# Binding a SnoaL-like domain, side chain by side chain

The target is a SnoaL-like domain-containing protein from Actinomycetes. Its binding site combines helices, strands rich in hydrophobic side chains, and a loop containing proline and glycine.

Target sequence: MSENKRTVERYLDGFRKNDHAQILSCLTDDITWTVYGAFKLSGKQAYDEAIDGPGFIQPPTLDLVRMVEQDDVIMAELTGEARRTDGSVMRMSMAEVFVMRGGLIAERRAWVIELKENDHR

The binder is a 73-residue miniprotein with an N-terminal loop, a helix and four strands.

Starting sequence: GPYFTGFELARLVRNSDPDADIYVRIFYYADGSTATLILTRDPDEPNIFEVVVKWYDKDGNLTKTKVFEIEVL

In silico complex, binder last:
């Protein structure tokens, strides 16, 4: 497994552990994170503050379905699930692009679709 | 990645009055604690918001504050 894929896996593992230091150690200082049609964050400070958002009972589950790599770019397919404080469940299918620089994540671009009840997979 | 927080913030803006300069949500946890989320639109950059989250324990004591910026697309 490539160094870049190891970085991305270590990064995702950090979210499963809610380990801010581990997550941030995988990023460049000038990290950008775009979720198309939703939001953009820039820099490690904003990233760190956003990790633990309100409104959820526990850390989400994240399942890495696959990663493919060409040059300095990794594309990942993920699914995720989070339980809101009102008891409802948010389920997501996600496609992400990670642009790597020096073995670290420099740019993260995501397409995130909330799954409806009839999108079972 | 924990896209859940940012995704929910964007939905708050989109599903509310798009002309508002301030958006507020309160979250109630089973243990009696709460979190207050306030998004304030930047006066000079209309798609940029300051996000302030404050957590309070069951007795109403402030336990954590987070402040950051997002751009809502």
């Amino acid at each position: 497994m490539s160094e870049n894929k190891r970085t991305v896996e270590r990064y995702l593992d950090g979210f499963r552990k809610n380990d801010h230091a581990q997550i941030l150690s995988c990023l460049t200082d000038d990290i950008t994170w775009t979720v198309y049609g939703a939001f953009k964050l820039s820099g490690k400070q904003a990233y760190d503050e956003a990790i633990d958002g309100p409104g959820f009972i526990q850390p989400p589950t994240l399942d890495l379905v696959r990663m493919v790599e060409q040059d300095d770019v990794i594309m990942a397919e993920l699914t995720g699930e989070a339980r809101r404080t009102d008891g409802s469940v948010m389920r997501m299918s996600m496609a992400e692009v990670f642009v790597m620089r020096g073995g670290l994540i420099a740019e993260r671009r995501a397409w995130v679709i909330e799954l409806k009840e009839n999108d079972h997979r | 990645g924990p896209y859940f927080t940012g995704f929910e913030l964007a939905r708050l803006v989109r599903n509310s009055d798009p002309d508002a300069d301030i958006y507020v949500r309160i979250f109630y946890y089973a243990d009696g604690s709460t979190a207050t989320l306030i998004l304030t639109r930047d006066p000079d950059e209309p798609n940029i918001f300051e996000v302030v989250v404050k957590w309070y324990d069951k007795d109403g004591n402030l336990t954590k504050t987070k402040v950051f910026e997002i751009e809502v697309l």

All structures and outcomes here come from computational predictions of the interface, not from measurements. Each variant is built on and compared with the working design, meaning the best design so far.

## The N-terminal loop and the binder's sheet

Does Pro2Glu in the binder damage binding? It doesn't; predicted binding holds steady. In the N-terminal loop, proline rests against the target's Phe15 and Ile51. Glutamate keeps both, adding hydrogen bonds to Tyr11 and Tyr47 and a salt bridge to Arg108. The cost of burying a charge may cancel those gains, and the starting design stays.

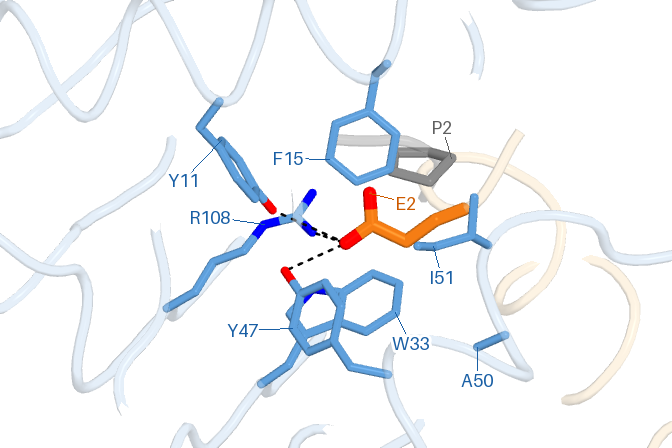
Pro2Glu, with the old side chain in gray, the new one in orange, and target residues including Tyr11, Tyr47 and Arg108 in blue. Throughout, dashed lines are the polar contacts of just the one model drawn; the text follows the consensus of the predictions, so the two can differ.

Will Phe27His let the binder engage the target more strongly? No, about as strongly in the model, so it is not kept. Either ring on strand 1 lies against the target's Pro54 and Gly55, suggesting that a smaller, more polar ring covers this loop adequately.

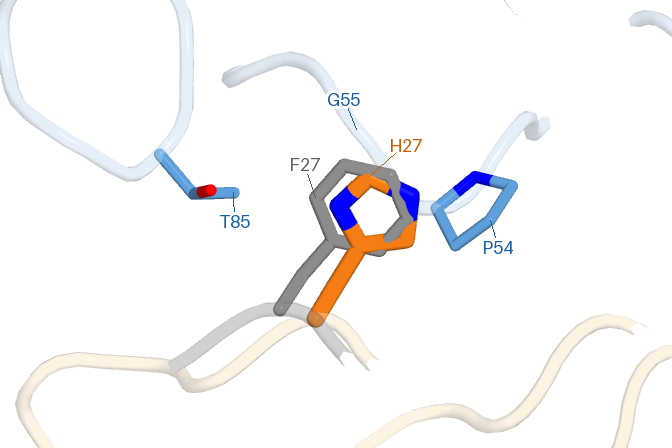
Phe27His beside the target's Pro54, Gly55 and Thr85.

What is the expected outcome of Ala35Leu with Phe68Val? Probably much weaker binding. Ala35 on strand 2 only grazes the target's Pro54, while Phe68 on strand 4 nestles among its Leu41, Ala46, Glu49 and Ala50. The variant cannot be placed reliably on the target, so losing the ring is only a plausible cause.

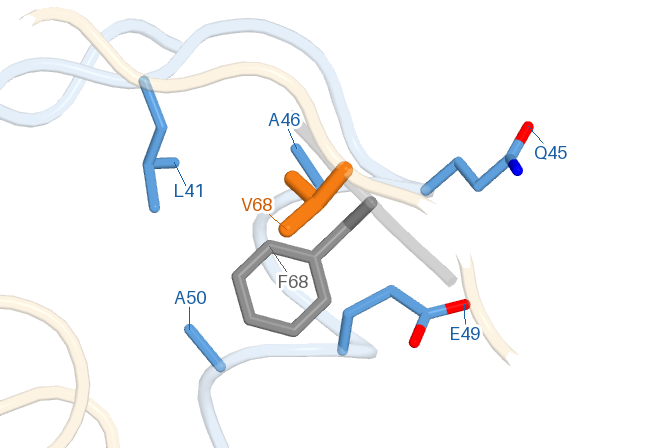
Phe68Val with the target's Leu41, Ala46, Glu49 and Ala50.

Do Phe27Met and Val53Ala together hurt binding? They don't; computed binding is stable, and neither is kept. Methionine covers the target's Pro54 and Gly55 as phenylalanine does, and alanine on strand 3 still reaches Pro54. Position 27 apparently need not be aromatic.

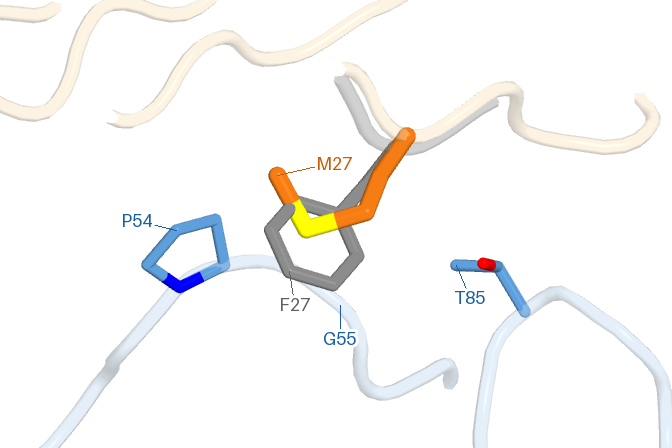
Phe27Met near the target's Pro54, Gly55 and Thr85.

Will Tyr3Lys with Phe4Met tighten the binder's grip? No, the predicted grip is about the same, and both are set aside. Tyr3 reaches the target's Leu62 and Met94 and hydrogen-bonds to Glu96 and Arg108, whereas lysine leans on Phe15. Methionine retains only Pro60 and Met92 from the broad target patch around Phe4. The contacts don't explain why these losses cost so little.

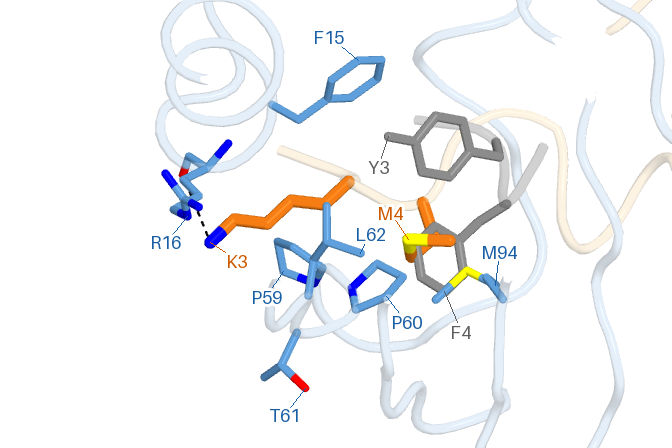
Tyr3Lys and Phe4Met near the target's Phe15, Pro60 and Leu62, with the old binder laid onto the new pose.

## The helix and the target's loops

What should we expect from Glu8Ile with Val53Leu? Probably improved binding, and the pair enters the working design. On the helix, isoleucine gives up glutamate's salt bridge to the target's Arg84 but stays against Phe56, while leucine, like valine, meets Pro54. Better hydrophobic cover of this loop may be the reason, though neither mutation can be credited alone.

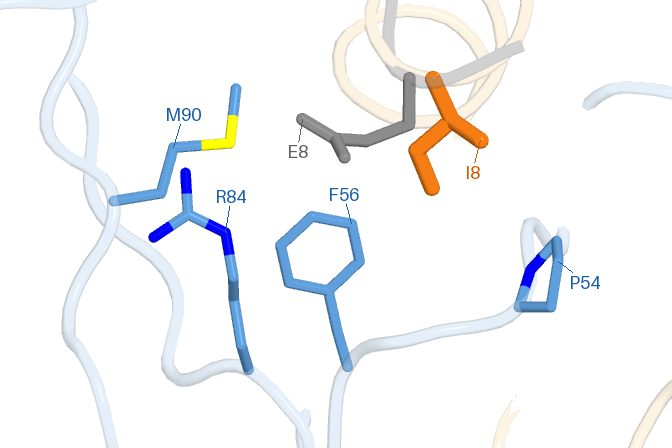
Glu8Ile among the target's Pro54, Phe56, Arg84 and Met90.

Does Tyr29Trp damage binding? It does; predicted binding suffers. The strand 1 tyrosine touches the target's Thr85 and hydrogen-bonds to the backbone of Gly55. Tryptophan keeps Thr85, adds Pro54 and bonds to the Phe56 backbone instead. The tyrosine hydroxyl may simply suit the loop's geometry better.

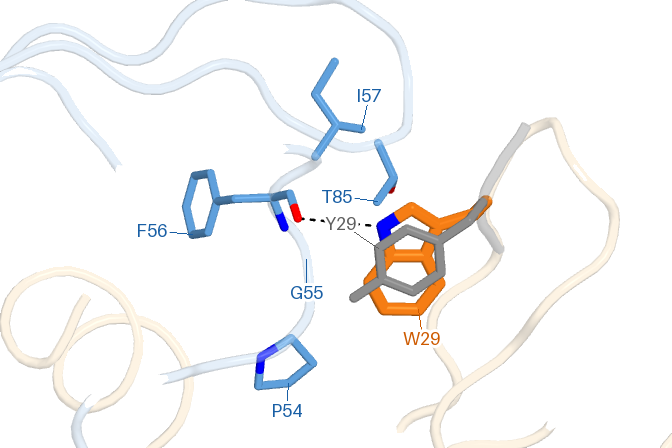
Tyr29Trp beside the target's Pro54, Gly55, Phe56 and Thr85.

Will Ala10Trp with Thr65His make the binder hold on more strongly? No, about as strongly by prediction, so neither is carried forward. Tryptophan extends the helix's contact from the target's Ala38 to Gly37, but the binder's Arg14 loses its hydrogen bond to Gly37, perhaps an even trade. Position 65 hardly reaches the target's Glu49 with either side chain.

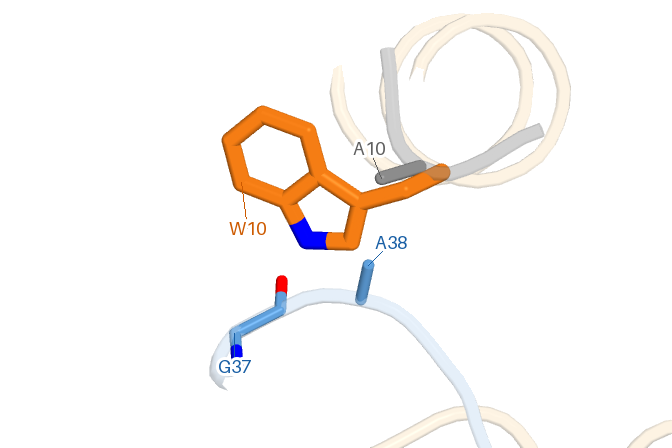
Ala10Trp next to the target's Gly37 and Ala38.

## The hydrophobic patches

What is the likely result of Phe68Ile with Ile70Val? Probably diminished binding. Both strand 4 side chains shrink: position 68 loses the target's Leu41, and position 70 keeps Leu41 but loses Phe39. As both remain hydrophobic, this patch seems to need reach as well as greasiness.

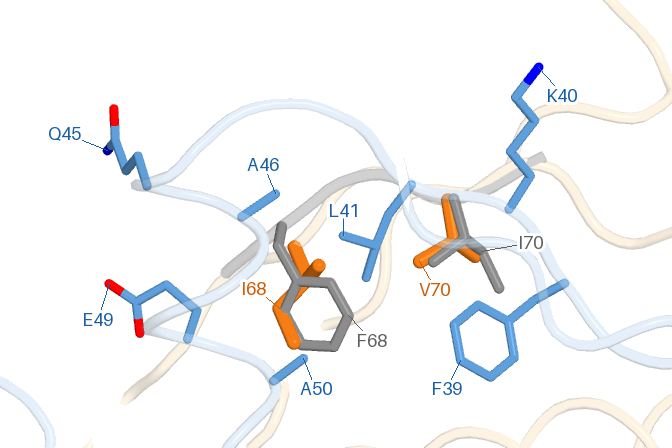
Phe68Ile and Ile70Val with the target's Phe39, Leu41, Ala46, Glu49 and Ala50.

Do Ile8Val and Ala35Tyr together harm binding? They do; modelled binding weakens. Position 8 shifts from the target's Phe56 to Pro54. Tyrosine also settles against Pro54, which alanine only skims, while the binder's Leu53 and Trp55 lose hold of it. The new ring may crowd out its neighbours, or the loss of Phe56 may matter.

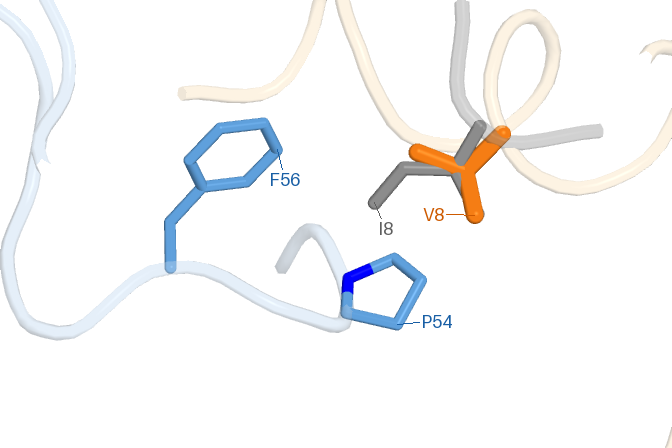
Ile8Val near the target's Pro54 and Phe56.

Will Ile70Ser let the binder engage more strongly? No, less strongly in the prediction. Serine gains a hydrogen bond to the backbone of the target's Lys40 but abandons isoleucine's contacts with Phe39 and Leu41. A small polar group appears to be a poor substitute for that nonpolar packing.

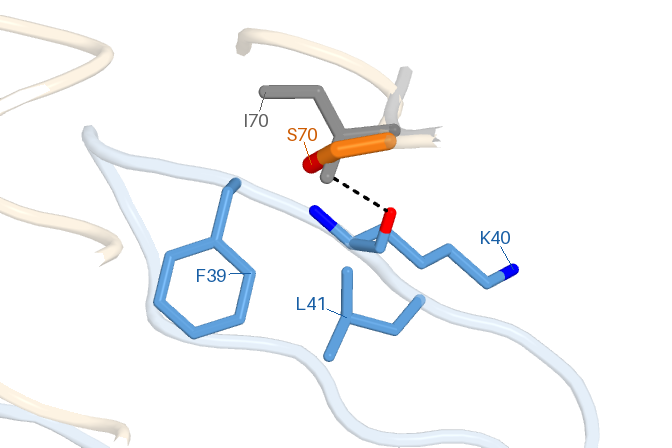
Ile70Ser beside the target's Phe39, Lys40 and Leu41.

What is the expected effect of Tyr3Trp with Phe7Trp? Probably unchanged binding, and the working design stands. Trp3 loses tyrosine's hydrogen bond to the target's Glu96 but sits among Leu62, Met92 and Met94. Trp7 keeps the target's Met90 and loses Glu114. Large rings against flexible methionines may make up for the losses.

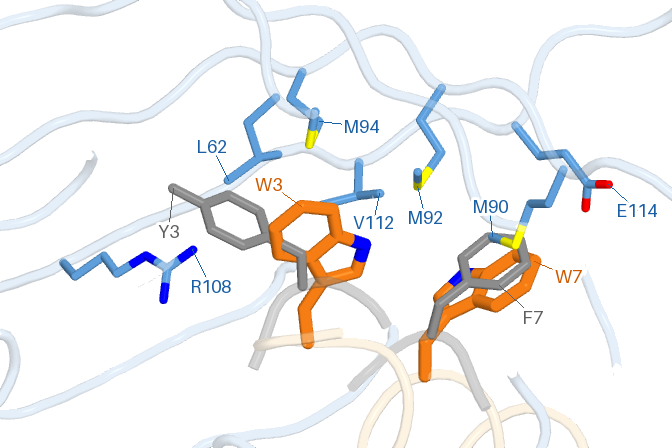
Tyr3Trp and Phe7Trp among the target's Leu62, Met90, Met92, Met94 and Glu114.

Does Tyr29Leu with Phe68Pro damage binding? It does; predicted binding suffers badly, and no dependable bound arrangement emerges. Leucine lacks the hydroxyl that tyrosine offers the target's Gly55. Proline removes the ring beside the target's Leu41 and tends to disrupt strands. Either mutation could contribute.

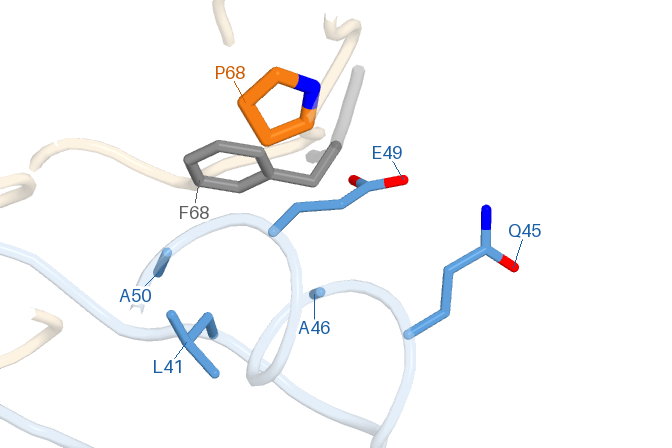
Phe68Pro with the target's Leu41, Ala46, Glu49 and Ala50.

## The start of the helix and the outer strands

Will Phe7Tyr let the binder engage the target more strongly? Yes, more strongly in the model, and it joins the working design. Phenylalanine on the helix touches the target's Met90 and Glu114. Tyrosine keeps both, adds Met92 and Val112, and hydrogen-bonds to Glu114. A ring with a polar tip seems well matched to a hydrophobic surface that ends in a carboxylate.

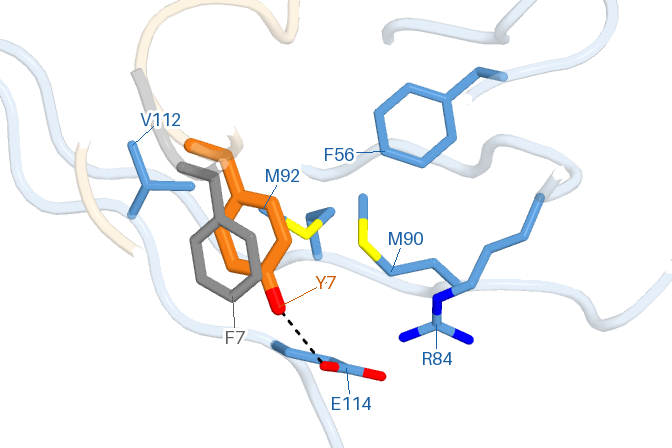
Phe7Tyr among the target's Met90, Met92, Val112 and Glu114.

What should we expect from Thr5Trp with Ile70Tyr? Probably greatly diminished binding. Thr5 hydrogen-bonds to the target's backbone at Ala50, Ile51 and Gly53. Tryptophan touches more of the loop but keeps only the Ala50 bond. Tyr70 meets the target's Phe39 and Leu41 as isoleucine does, so the lost bonds are a likely cause, although extra bulk at 70 could also hurt.

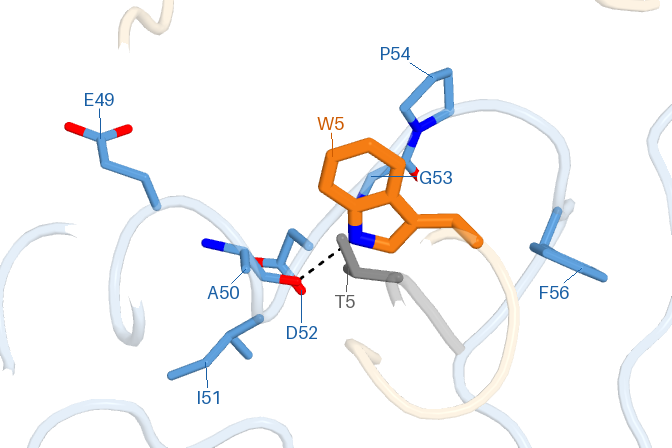
Thr5Trp beside the target's Ala50, Ile51, Gly53 and Phe56.

Do Phe27Ser and Glu71Leu together impair binding? They do; computed binding falls sharply. Serine scarcely reaches the target's Pro54 and Gly55, which phenylalanine covers. Leu71 preserves the backbone hydrogen bond with the target's Lys40 and adds packing there. Uncovering the loop is a reasonable explanation, but removing a negative charge near a lysine may matter too.

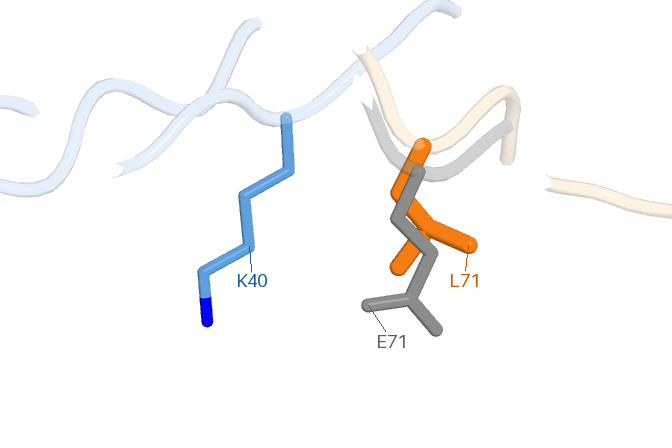
Glu71Leu next to the target's Lys40.

## Strand 4, the N-terminal loop and strand 3

Will Phe68Lys strengthen the interaction? No, it is predicted to be far weaker, with no trustworthy placement of the binder. Lysine might look like a partner for the target's Glu49, but the patch also includes Leu41, Ala46 and Ala50, which presumably favor a broad nonpolar ring. This variant isolates the importance of position 68.

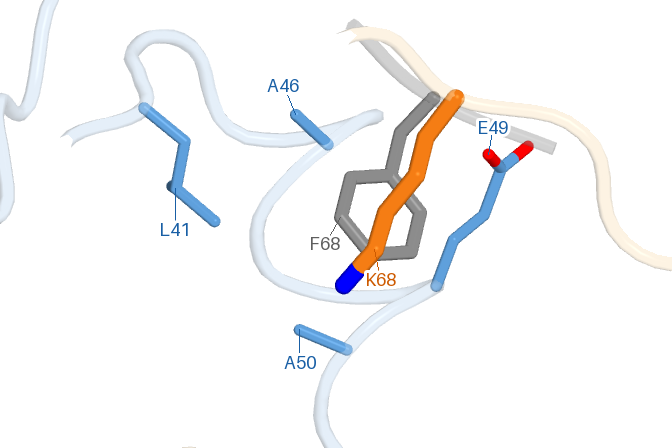
Phe68Lys with the target's Leu41, Ala46, Glu49 and Ala50.

What is the expected outcome of Tyr3Leu? Probably much poorer binding. Tyrosine's contacts with the target's Phe15, Leu62 and Met94 and its hydrogen bond to Glu96 give way to contacts with Trp33, Met92 and Val112. The binder's Tyr7 loses Met92 and Val112 in turn. Because earlier paired variants tolerate losing the Glu96 bond, this wider rearrangement may be the better explanation.

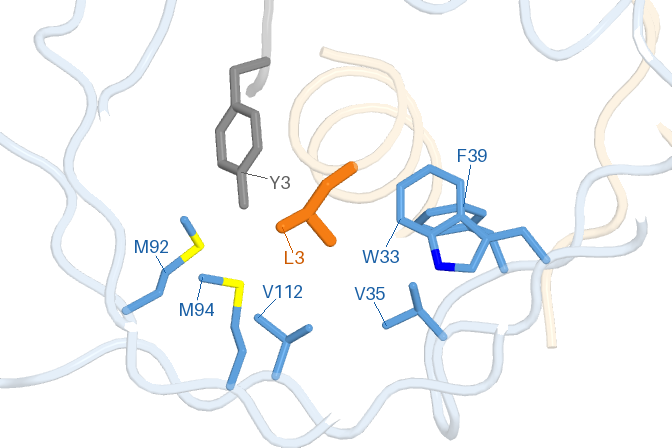
Tyr3Leu near the target's Trp33, Met92 and Val112, with the old binder laid onto the new pose.

Does Pro2Ser with Leu53Met damage binding? It doesn't; predicted binding improves, and both are kept. Proline here contacts the target's Asn18 and Ile51, whereas serine only brushes the surface. Methionine keeps leucine's contact with the target's Pro54 and extends to Gly53. A freer N-terminus or a closer fit to the loop could be responsible, and the pair doesn't separate them.

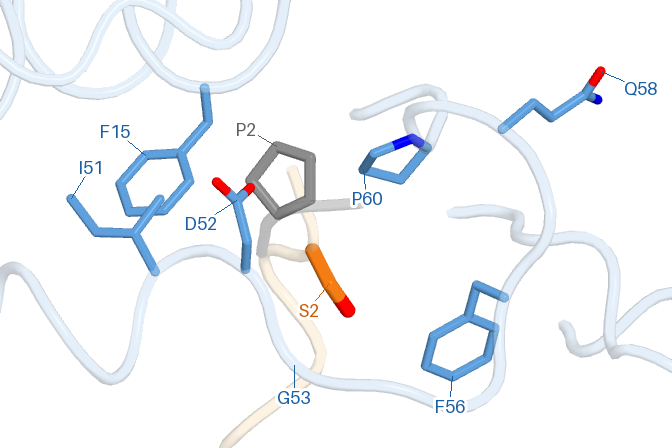
Pro2Ser near the target's Ile51, Asp52, Gly53, Phe56 and Pro60.

## The whole interface

The best design carries Pro2Ser, Phe7Tyr, Glu8Ile and Val53Met relative to the start, and its predicted binding is far better, with a confidently modelled interface.

Final sequence: GSYFTGYILARLVRNSDPDADIYVRIFYYADGSTATLILTRDPDEPNIFEVVMKWYDKDGNLTKTKVFEIEVL

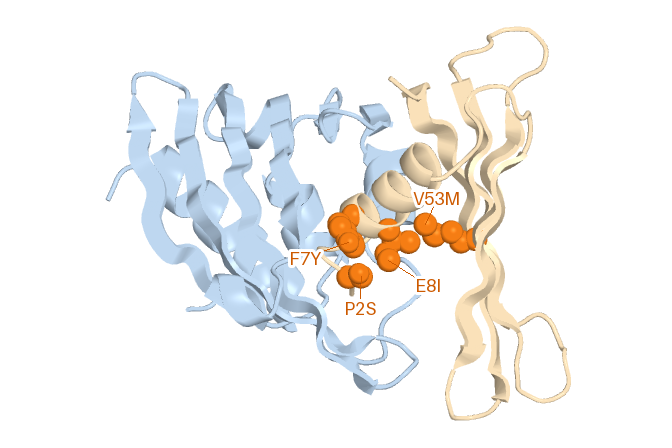
The final complex, with the target in pale blue, the binder in pale orange, and side chains that differ from the start as orange spheres.

Along strand 4, the predictions favor phenylalanine at 68 and isoleucine at 70 over the patch around the target's Leu41, alongside backbone hydrogen bonds from binder positions 71 and 73. Every variant with a smaller or charged residue at 68 fares worse, as does serine at 70.

Near the N-terminus, they favor aromatic rings at 3, 4 and 7 against the target's methionine-rich strands, with tyrosines at 3 and 7 reaching its Glu96 and Glu114. Leucine at 3 is best avoided, although some paired substitutions in this cluster are tolerated.

Around the target's Gly53 to Phe56 loop, they favor threonine at 5 and tyrosine at 29 for hydrogen bonds to the backbone, hydrophobic side chains at 8 and 53, and a residue at 27 large enough to cover Pro54. They lean against extra bulk at 5, 29 and 35, though at 5 and 35 that advice rests on paired mutations.